# Fitting a nanobody to a DUF3047 protein

The surface this nanobody covers on its target, a DUF3047 domain-containing protein from Gammaproteobacteria, is a patch of strands and neighbouring loops. Aromatic and aliphatic side chains lie among small polar residues, lysines and acids. All structures and binding outcomes described here come from prediction, and none has been measured.

Target sequence: MLRWIIFLYSVAVCVNVQAATNVTLLSDNGIESWASKVFSGESIYSVEDYKGRLALKALSHHSASGLVLEKQIDLIATPYLNWSWLVEQTLSQLDEQSKAGDDFVARVYVVIDGGFMVWNTKSLNYVWSSNQDKGLVWNNAFAGSSVKMMSVRGQQSQQGLWYEEKRNVYQDLIETFGDKGSQKANRKAYQYIDMIAIMTDTDNSGKDAETYYGDIIFTEK

Starting nanobody: QVQLVESGGGLVQAGGSLRLSCAASGSIDDFLIIGWYRQAPGKQRELVAAIVPQIKDVYADSVKGRFTISRGNAKNTVYLQMNSLSVEDTAVYYCAANEPTDNDDLTEDDVDYYWGQGTQVTVSS

Modelled complex:
Amino acid sequence: MLRWIIFLYSVAVCVNVQAATNVTLLSDNGIESWASKVFSGESIYSVEDYKGRLALKALSHHSASGLVLEKQIDLIATPYLNWSWLVEQTLSQLDEQSKAGDDFVARVYVVIDGGFMVWNTKSLNYVWSSNQDKGLVWNNAFAGSSVKMMSVRGQQSQQGLWYEEKRNVYQDLIETFGDKGSQKANRKAYQYIDMIAIMTDTDNSGKDAETYYGDIIFTEK
Amino acid sequence: QVQLVESGGGLVQAGGSLRLSCAASGSIDDFLIIGWYRQAPGKQRELVAAIVPQIKDVYADSVKGRFTISRGNAKNTVYLQMNSLSVEDTAVYYCAANEPTDNDDLTEDDVDYYWGQGTQVTVSS
Repeated sequence: MLRWIIFLYSVAVCVNVQAATNVTLLSDNGIESWASKVFSGESIYSVEDYKGRLALKALSHHSASGLVLEKQIDLIATPYLNWSWLVEQTLSQLDEQSKAGDDFVARVYVVIDGGFMVWNTKSLNYVWSSNQDKGLVWNNAFAGSSVKMMSVRGQQSQQGLWYEEKRNVYQDLIETFGDKGSQKANRKAYQYIDMIAIMTDTDNSGKDAETYYGDIIFTEK
Repeated sequence: QVQLVESGGGLVQAGGSLRLSCAASGSIDDFLIIGWYRQAPGKQRELVAAIVPQIKDVYADSVKGRFTISRGNAKNTVYLQMNSLSVEDTAVYYCAANEPTDNDDLTEDDVDYYWGQGTQVTVSS
């Protein structure tokens, strides 16, 4: 009499669960745990529904401030950064590679903290470029080679439309900060990021910007 | 050629506050990392806080939430606001500056620091 069979079959579904980390959790007010980082004046950040999405609205009026989350992400486990954004206006006639023109209607950036070796602290900025083509990489005018700027949208991108972005951050760090010569050396240099941030800034140009960000999510694929 | 001069050290009771100042002069590049280090008697020098330009302010875990690093209006002055002080914060505090690098193999001995003279902070119970 073998009627002691436990109903293990009720969970015999092979579920393919991919690792994912939603770091904004806009629907659950997760962005409220992010800290403000002020460079010059305060931009205004608020959550609302906009053009079919729950979004973080950023208003910049001659200001530069962002929202930052100190969180370690393992880029070997979840190398893909996914986000969406919508820009209502662009900042025309700026030399974005100069100090005077260093304003971006939208950016998402990641930081590797050097810890005690502060000289190794670095940042990769994924920017919406108003005046350049997408796919450019340059050194930030204020921070040199410690901050790499990458235009993921450019002057041909349309205002008022949602764009979806997906970047392999691990590979982008290797390509922008340099291949260390082996898989082991690259993992030592780039496996972990320690901070994620967003910023909409107009402080150098004295202009205004209105931008909307969807959730920011790290994924395996 | 960077010169760094600290001020604001002294004696304070536990739970109190101090504000340290670091005045920088000479060839100050925008990329220069300026921060605060401390050394207690018989201990190794440790990072307290640093401003990494355009990236973040870095804090030792032992001071997060209590200490705040900032720049002054002229950008050649760096402050350390120290709140909720305890006897474990007693040390000589040094202002220091260095240049960033993307060579991950460099150690602290390989990095060219500019150091201030140090200022004593003493926290009494």

Residues are numbered sequentially along each chain, without an antibody numbering scheme. Of the nanobody's three binding loops, CDR1 initially touches target Lys99, Val118 and Ala143. CDR2 lies against the strands, while CDR3 reaches target Trp119, Lys122 and Lys180. Each variant is made from the running best and ranked against it.

## 1. Asp104Pro

Asp104Pro, in CDR3, leaves predicted binding about the same. The aspartate forms salt bridges with target Lys122 and Lys180, whereas the uncharged proline simply rests against Lys180. Next door, binder Asp105 gains a salt bridge to target Lys188, which may offset the loss. The starting design remains the running best.

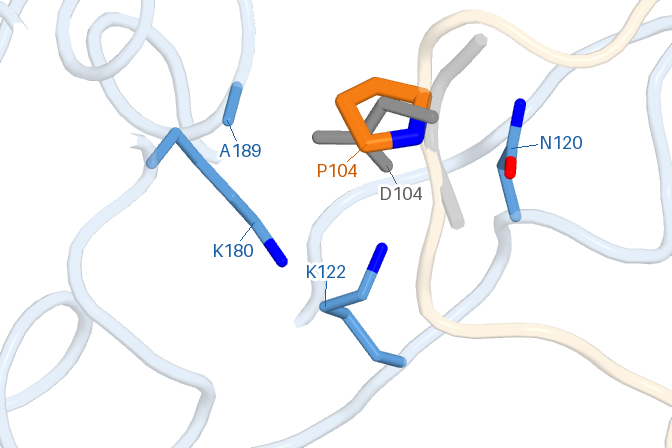
Asp104Pro, with the old side chain in gray, the new one in orange, and target Asn120, Lys122, Lys180 and Ala189 in blue. Each close-up shows one of several predicted models, with close polar atoms joined by dashes; the text counts only contacts that most of the models share.

## 2. Ile33Val/Val58Ser

With Ile33Val in CDR1 and Val58Ser in CDR2, the modelled interface improves. The smaller Val33 keeps isoleucine's contact with target Val118 and adds Trp119. Ser58 gives up valine's packing against target Val118 and only grazes Asp113.

The nanobody also shifts. Its framework Tyr37 meets target Phe116 and Trp119, hydrogen bonding to the Phe116 backbone, while binder Lys56 loses its salt bridge to target Glu70. Smaller side chains may allow a better seating, though neither edit can be credited alone. Both are carried forward.

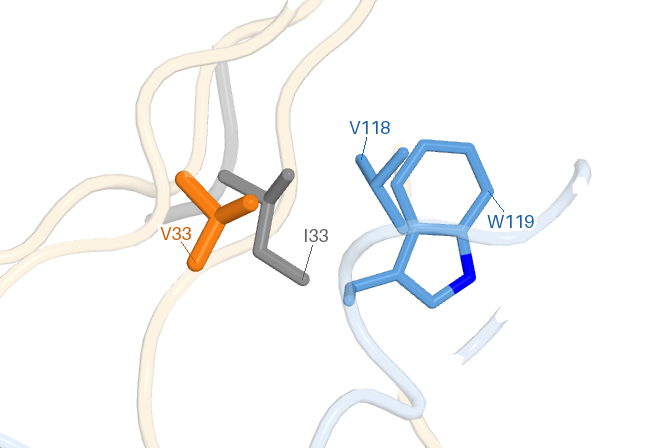
Ile33Val beside target Val118 and Trp119.

## 3. Asp104Thr

The CDR3 variant Asp104Thr is predicted to bind more weakly. In the running best, Asp104 now hydrogen bonds to target Asn139 and pairs with Lys148. Threonine merely brushes target Asn120, Lys122, Ser145 and Ser146. It seems to surrender polar contacts without enough in return, even though binder Leu106 and Glu108 gain contacts nearby. The edit is dropped.

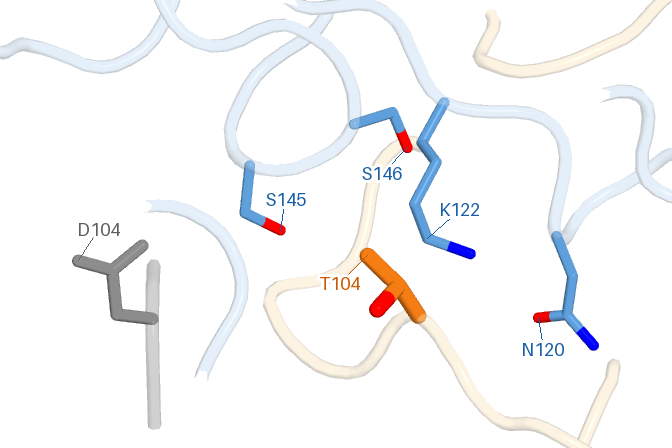
Asp104Thr near target Asn120, Lys122, Ser145 and Ser146, with the old binder laid onto the new pose.

## 4. Asn98Met

Asn98Met, at the start of CDR3, makes little difference to the modelled interface. Both side chains lie against target Trp119. The pose shifts, and binder Thr101 gains a backbone hydrogen bond to that tryptophan as binder Val33 loses touch with it. Methionine generally suits an aromatic neighbour, but here gains and losses appear to cancel. Asn98 stays.

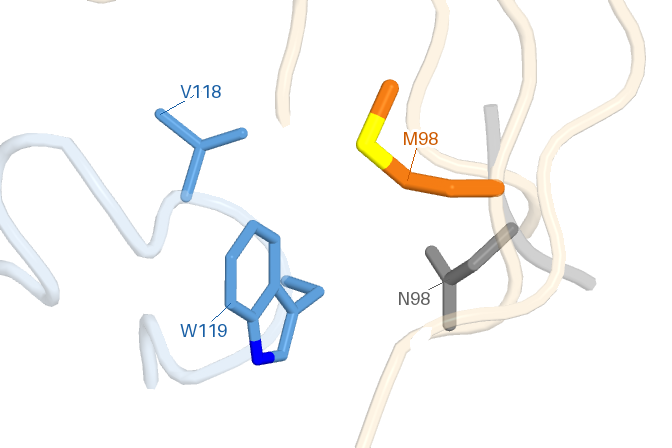
Asn98Met with target Val118 and Trp119.

## 5. Phe31Gly/Ser58Asp

Predicted binding holds steady when Phe31Gly in CDR1 is combined with Ser58Asp in CDR2. Glycine loses most of the phenylalanine's contact with target Phe142, although binder Asp30 now leans on that ring. Asp58 puts a negative charge near target Asp113, which serine only skimmed. Tolerance of both a missing ring and a like charge suggests that neither position is decisive in this pose. Neither edit is kept.

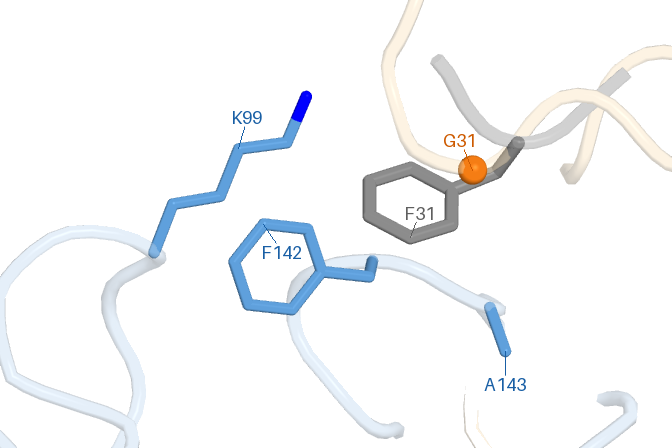
Phe31Gly near target Lys99, Phe142 and Ala143.

## 6. Gln54Val

Gln54Val, in CDR2, is predicted to bind about as tightly as the running best. Glutamine sits against target Phe142 and Ala143, and valine against Asn140 and Ala143. Binder Leu32 gains contact with target Ala143, while binder Phe31 leaves target Phe142. This looks like an even exchange of packing, and glutamine is retained.

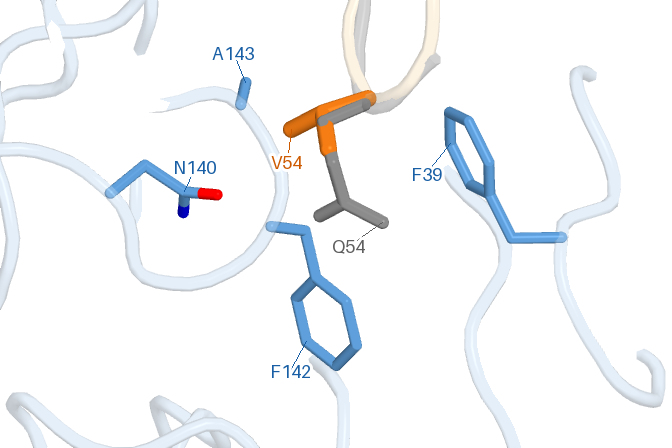
Gln54Val among target Phe39, Asn140, Phe142 and Ala143.

## 7. Asp57Gln

The modelled interface deteriorates sharply with Asp57Gln in CDR2. Aspartate's salt bridge to target Lys37 becomes a hydrogen bond from a longer, neutral side chain. The nanobody shifts, and its Tyr37 comes away from target Phe116, although new backbone hydrogen bonds form elsewhere. The charge pair probably helps anchor CDR2 in a way the amide cannot. Asp57 stays.

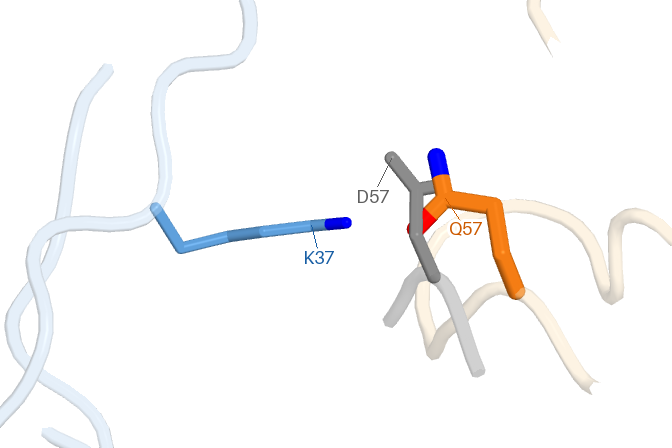
Asp57Gln and target Lys37.

## 8. Pro53Leu

With Pro53Leu in CDR2, the nanobody is predicted to bind far more tightly. Proline hardly reaches target Ala143, whereas leucine settles against Thr121, Lys122 and Val147. Its branched hydrocarbon plausibly fills space beside the valine and the nonpolar parts of the threonine and lysine.

The pose changes too: binder Leu32, Val52 and Gln54 gain contacts with target Ser146, Val118 and Phe39, respectively, while binder Tyr37 leaves target Phe116. Freeing the backbone from proline's ring may contribute. This variant becomes the running best.

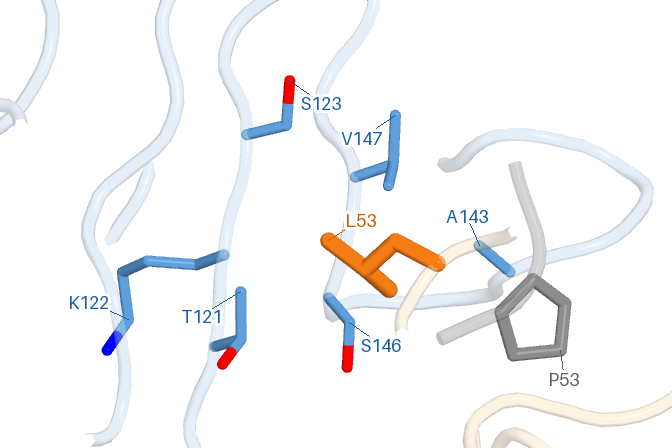
Pro53Leu with target Thr121, Lys122, Ser123, Ala143, Ser146 and Val147.

## 9. Leu32Phe

Leu32Phe, in CDR1, is predicted to bind much more weakly. Leucine fits against target Ala143 and Ser146, while phenylalanine keeps Ser146 and trades Ala143 for Trp119. Meanwhile, binder Val33 loses target Trp119, and binder Leu106 loses target Ser146. The larger, rigid ring may crowd its neighbours out of their contacts. Leucine is retained.

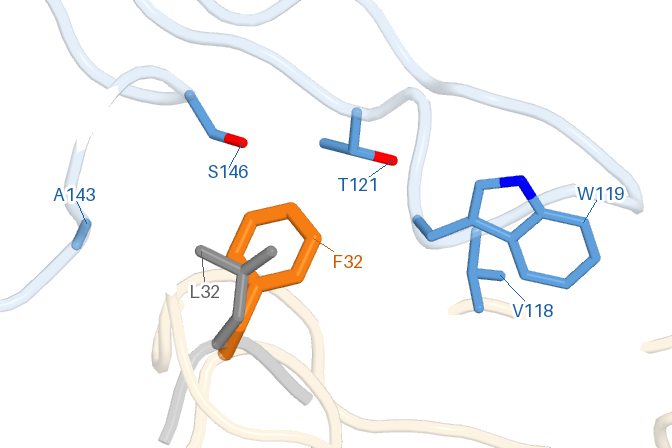
Leu32Phe among target Val118, Trp119, Thr121, Ala143 and Ser146.

## 10. Asp30Trp/Asp102Gln

Together, Asp30Trp in CDR1 and Asp102Gln in CDR3 leave predicted binding essentially unchanged. Position 30 exchanges a salt bridge to target Lys99 for packing against Phe142 and Ala143. Gln102 preserves aspartate's hydrogen bond to target Asn139 and also touches Gly144. The added packing may only repay the lost charge pair, and neither edit is carried forward.

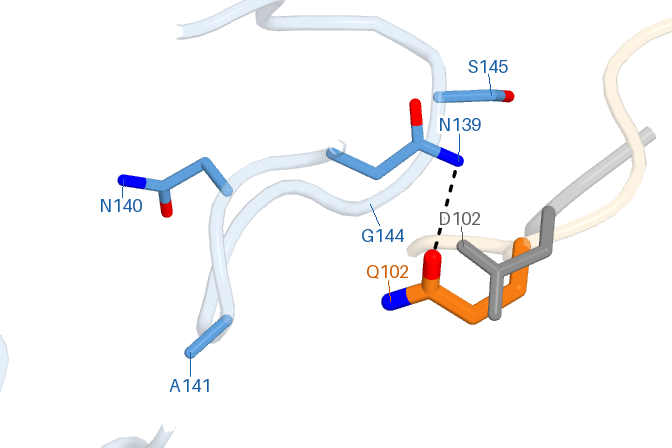
Asp102Gln beside target Asn139, Asn140, Ala141, Gly144 and Ser145.

## 11. Asp104Pro

Made on the current running best, Asp104Pro in CDR3 improves the modelled interface. Aspartate's salt bridge to target Lys148 disappears. Proline nestles against target Lys122 and Ser145, and its backbone hydrogen bonds to Lys122. Binder Asp105 gains salt bridges to target Lys122 and Lys180.

The same edit is neutral in variant 1, and threonine is unfavorable in variant 3. Proline's restricted backbone may position Asp105 usefully only in the pose produced by the intervening edits. This variant is the new running best.

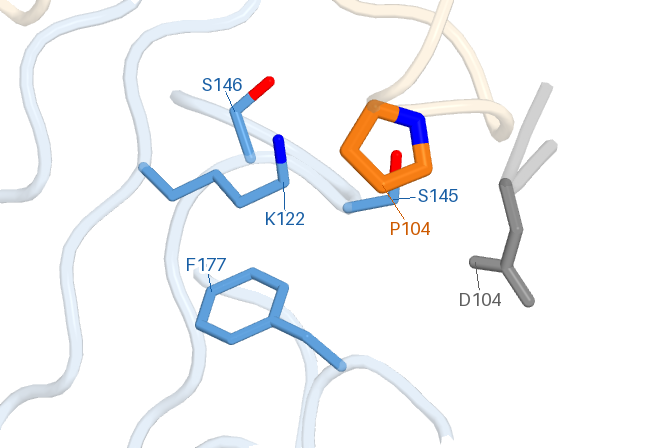
Asp104Pro near target Lys122, Ser145, Ser146 and Phe177, with the old binder laid onto the new pose.

## 12. Asp105Ser

The modelled interface deteriorates with Asp105Ser in CDR3. Aspartate pairs with target Lys122 and Lys180, but serine finds no lasting partner. Binder Asn103 also loses its backbone hydrogen bond to target Ser145. A small neutral hydroxyl is apparently no substitute for a negative charge beside these lysines, so Asp105 stays.

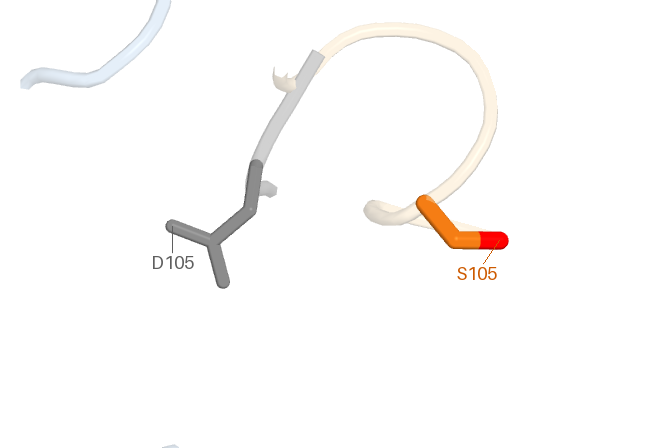
Asp105Ser with the old binder laid onto the new pose and no target residue close enough to draw.

## 13. Asp30Glu/Ser58Arg

Pairing Asp30Glu in CDR1 with Ser58Arg in CDR2 brings no clear change in predicted binding. Glutamate preserves the salt bridge to target Lys99. Where serine only grazes target Val118, arginine lies against it, pairs with Asp113 and hydrogen bonds to the Gly115 backbone.

Elsewhere, binder Lys56 swaps target Glu70 for Asp194, and binder Val52 loses target Val118. Arginine's attractive contacts may therefore come at its neighbours' expense. The running best is unchanged.

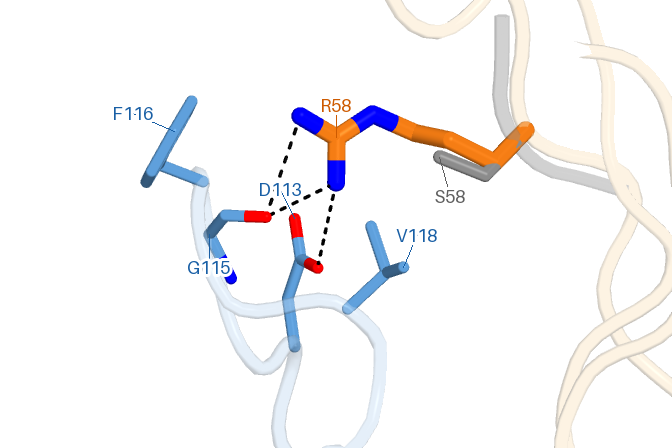
Ser58Arg with target Asp113, Gly115, Phe116 and Val118.

## 14. Ile55Pro/Leu106Pro

Carrying Ile55Pro in CDR2 and Leu106Pro in CDR3, the nanobody is predicted to bind far more weakly. Ile55 contacts target Lys37, Phe39, Val68, Tyr109 and Met195. Proline adds Val111 but loses Lys37 and Phe39. Leu106 makes backbone hydrogen bonds to target Trp119 and Asn120, whereas Pro106 only brushes Ser145.

The pose shifts, separating binder Leu53 from target Thr121 and Lys122. Proline constrains a loop and lacks a backbone NH, so either edit could be responsible. Both are dropped.

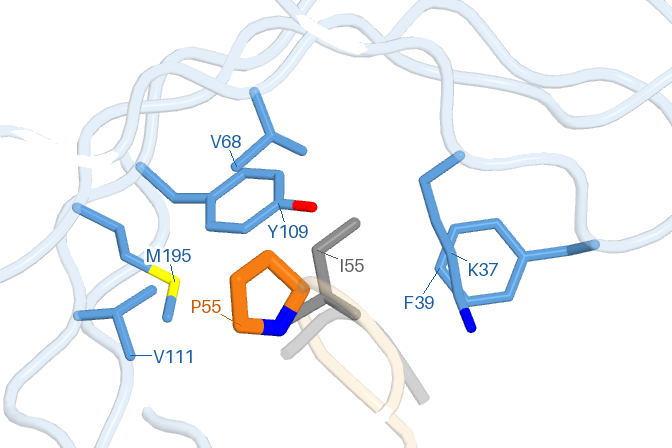
Ile55Pro among target Lys37, Phe39, Val68, Tyr109, Val111 and Met195.

## 15. Leu32Ser/Thr107Phe

Leu32Ser in CDR1 with Thr107Phe in CDR3 makes the modelled interface deteriorate greatly. Serine loses leucine's packing against target Ala143 and Ser146. Thr107 has only a glancing contact with target Trp119, and phenylalanine has no consistent one. The nanobody moves, and its Leu53 again leaves target Thr121 and Lys122. Losing Leu32 seems the likelier cause, but the edits are not tested separately. Neither is kept.

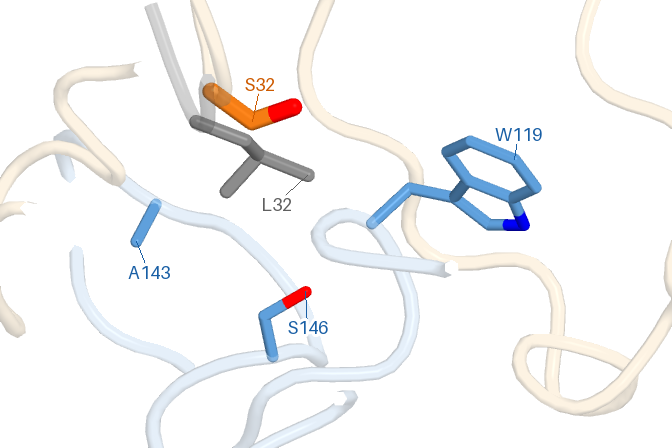
Leu32Ser near target Trp119, Ala143 and Ser146.

## 16. Leu106Glu

Leu106Glu, in CDR3, is predicted to bind more weakly. Glutamate forms a salt bridge to target Lys122 in place of leucine's backbone hydrogen bonds to Trp119 and Asn120. Binder Pro104 also loses its packing and hydrogen bond with that lysine. The new charge may compete for a partner that is already well engaged, and the edit is dropped.

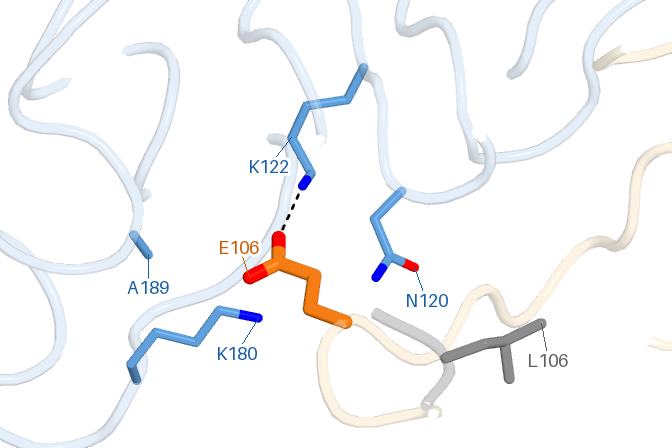
Leu106Glu near target Asn120, Lys122, Lys180 and Ala189, with the old binder laid onto the new pose.

## What this target wants from a binder

The overall best is variant 11, carrying Ile33Val/Pro53Leu/Val58Ser/Asp104Pro. Its interface is modelled with confidence, and it is predicted to bind far more tightly than the start.

Final nanobody: QVQLVESGGGLVQAGGSLRLSCAASGSIDDFLVIGWYRQAPGKQRELVAAIVLQIKDSYADSVKGRFTISRGNAKNTVYLQMNSLSVEDTAVYYCAANEPTDNPDLTEDDVDYYWGQGTQVTVSS

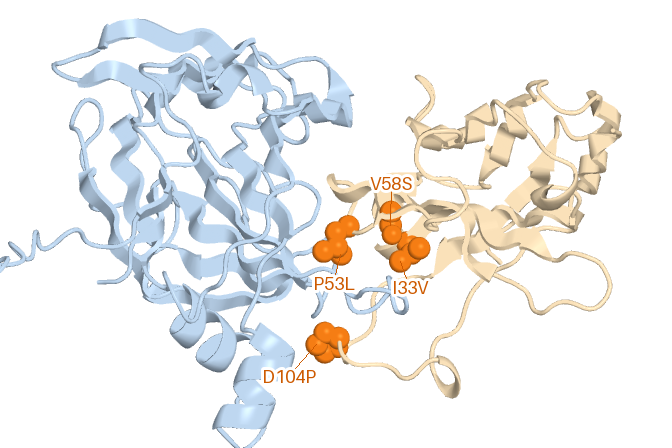
The final complex, with the target in pale blue, the binder in pale orange and side chains that differ from the start as orange spheres.

The predictions favor an aliphatic core: binder Leu53 against target Thr121, Lys122 and Val147, and binder Leu32 against target Ala143 and Ser146. Binder Ile55 covers the strand patch around target Phe39 and Tyr109, and binder Val33 meets target Val118 and Trp119, though these positions are varied only alongside other edits.

They also favor acids facing target lysines, with binder Asp57 at Lys37 and binder Asp105 at Lys122 and Lys180. In the final pose, proline suits binder position 104, and Leu106 supplies backbone hydrogen bonds. Binder positions 30, 31, 54, 58, 98 and 102 appear more tolerant in the settings tried.

The changes to avoid, by these predictions, are neutralizing binder Asp57 or Asp105, enlarging Leu32 to phenylalanine, and placing threonine at 104 or glutamate at 106, along with the pairs Ile55Pro/Leu106Pro and Leu32Ser/Thr107Phe. An added ring or salt bridge is best judged together with the neighbouring contacts it displaces.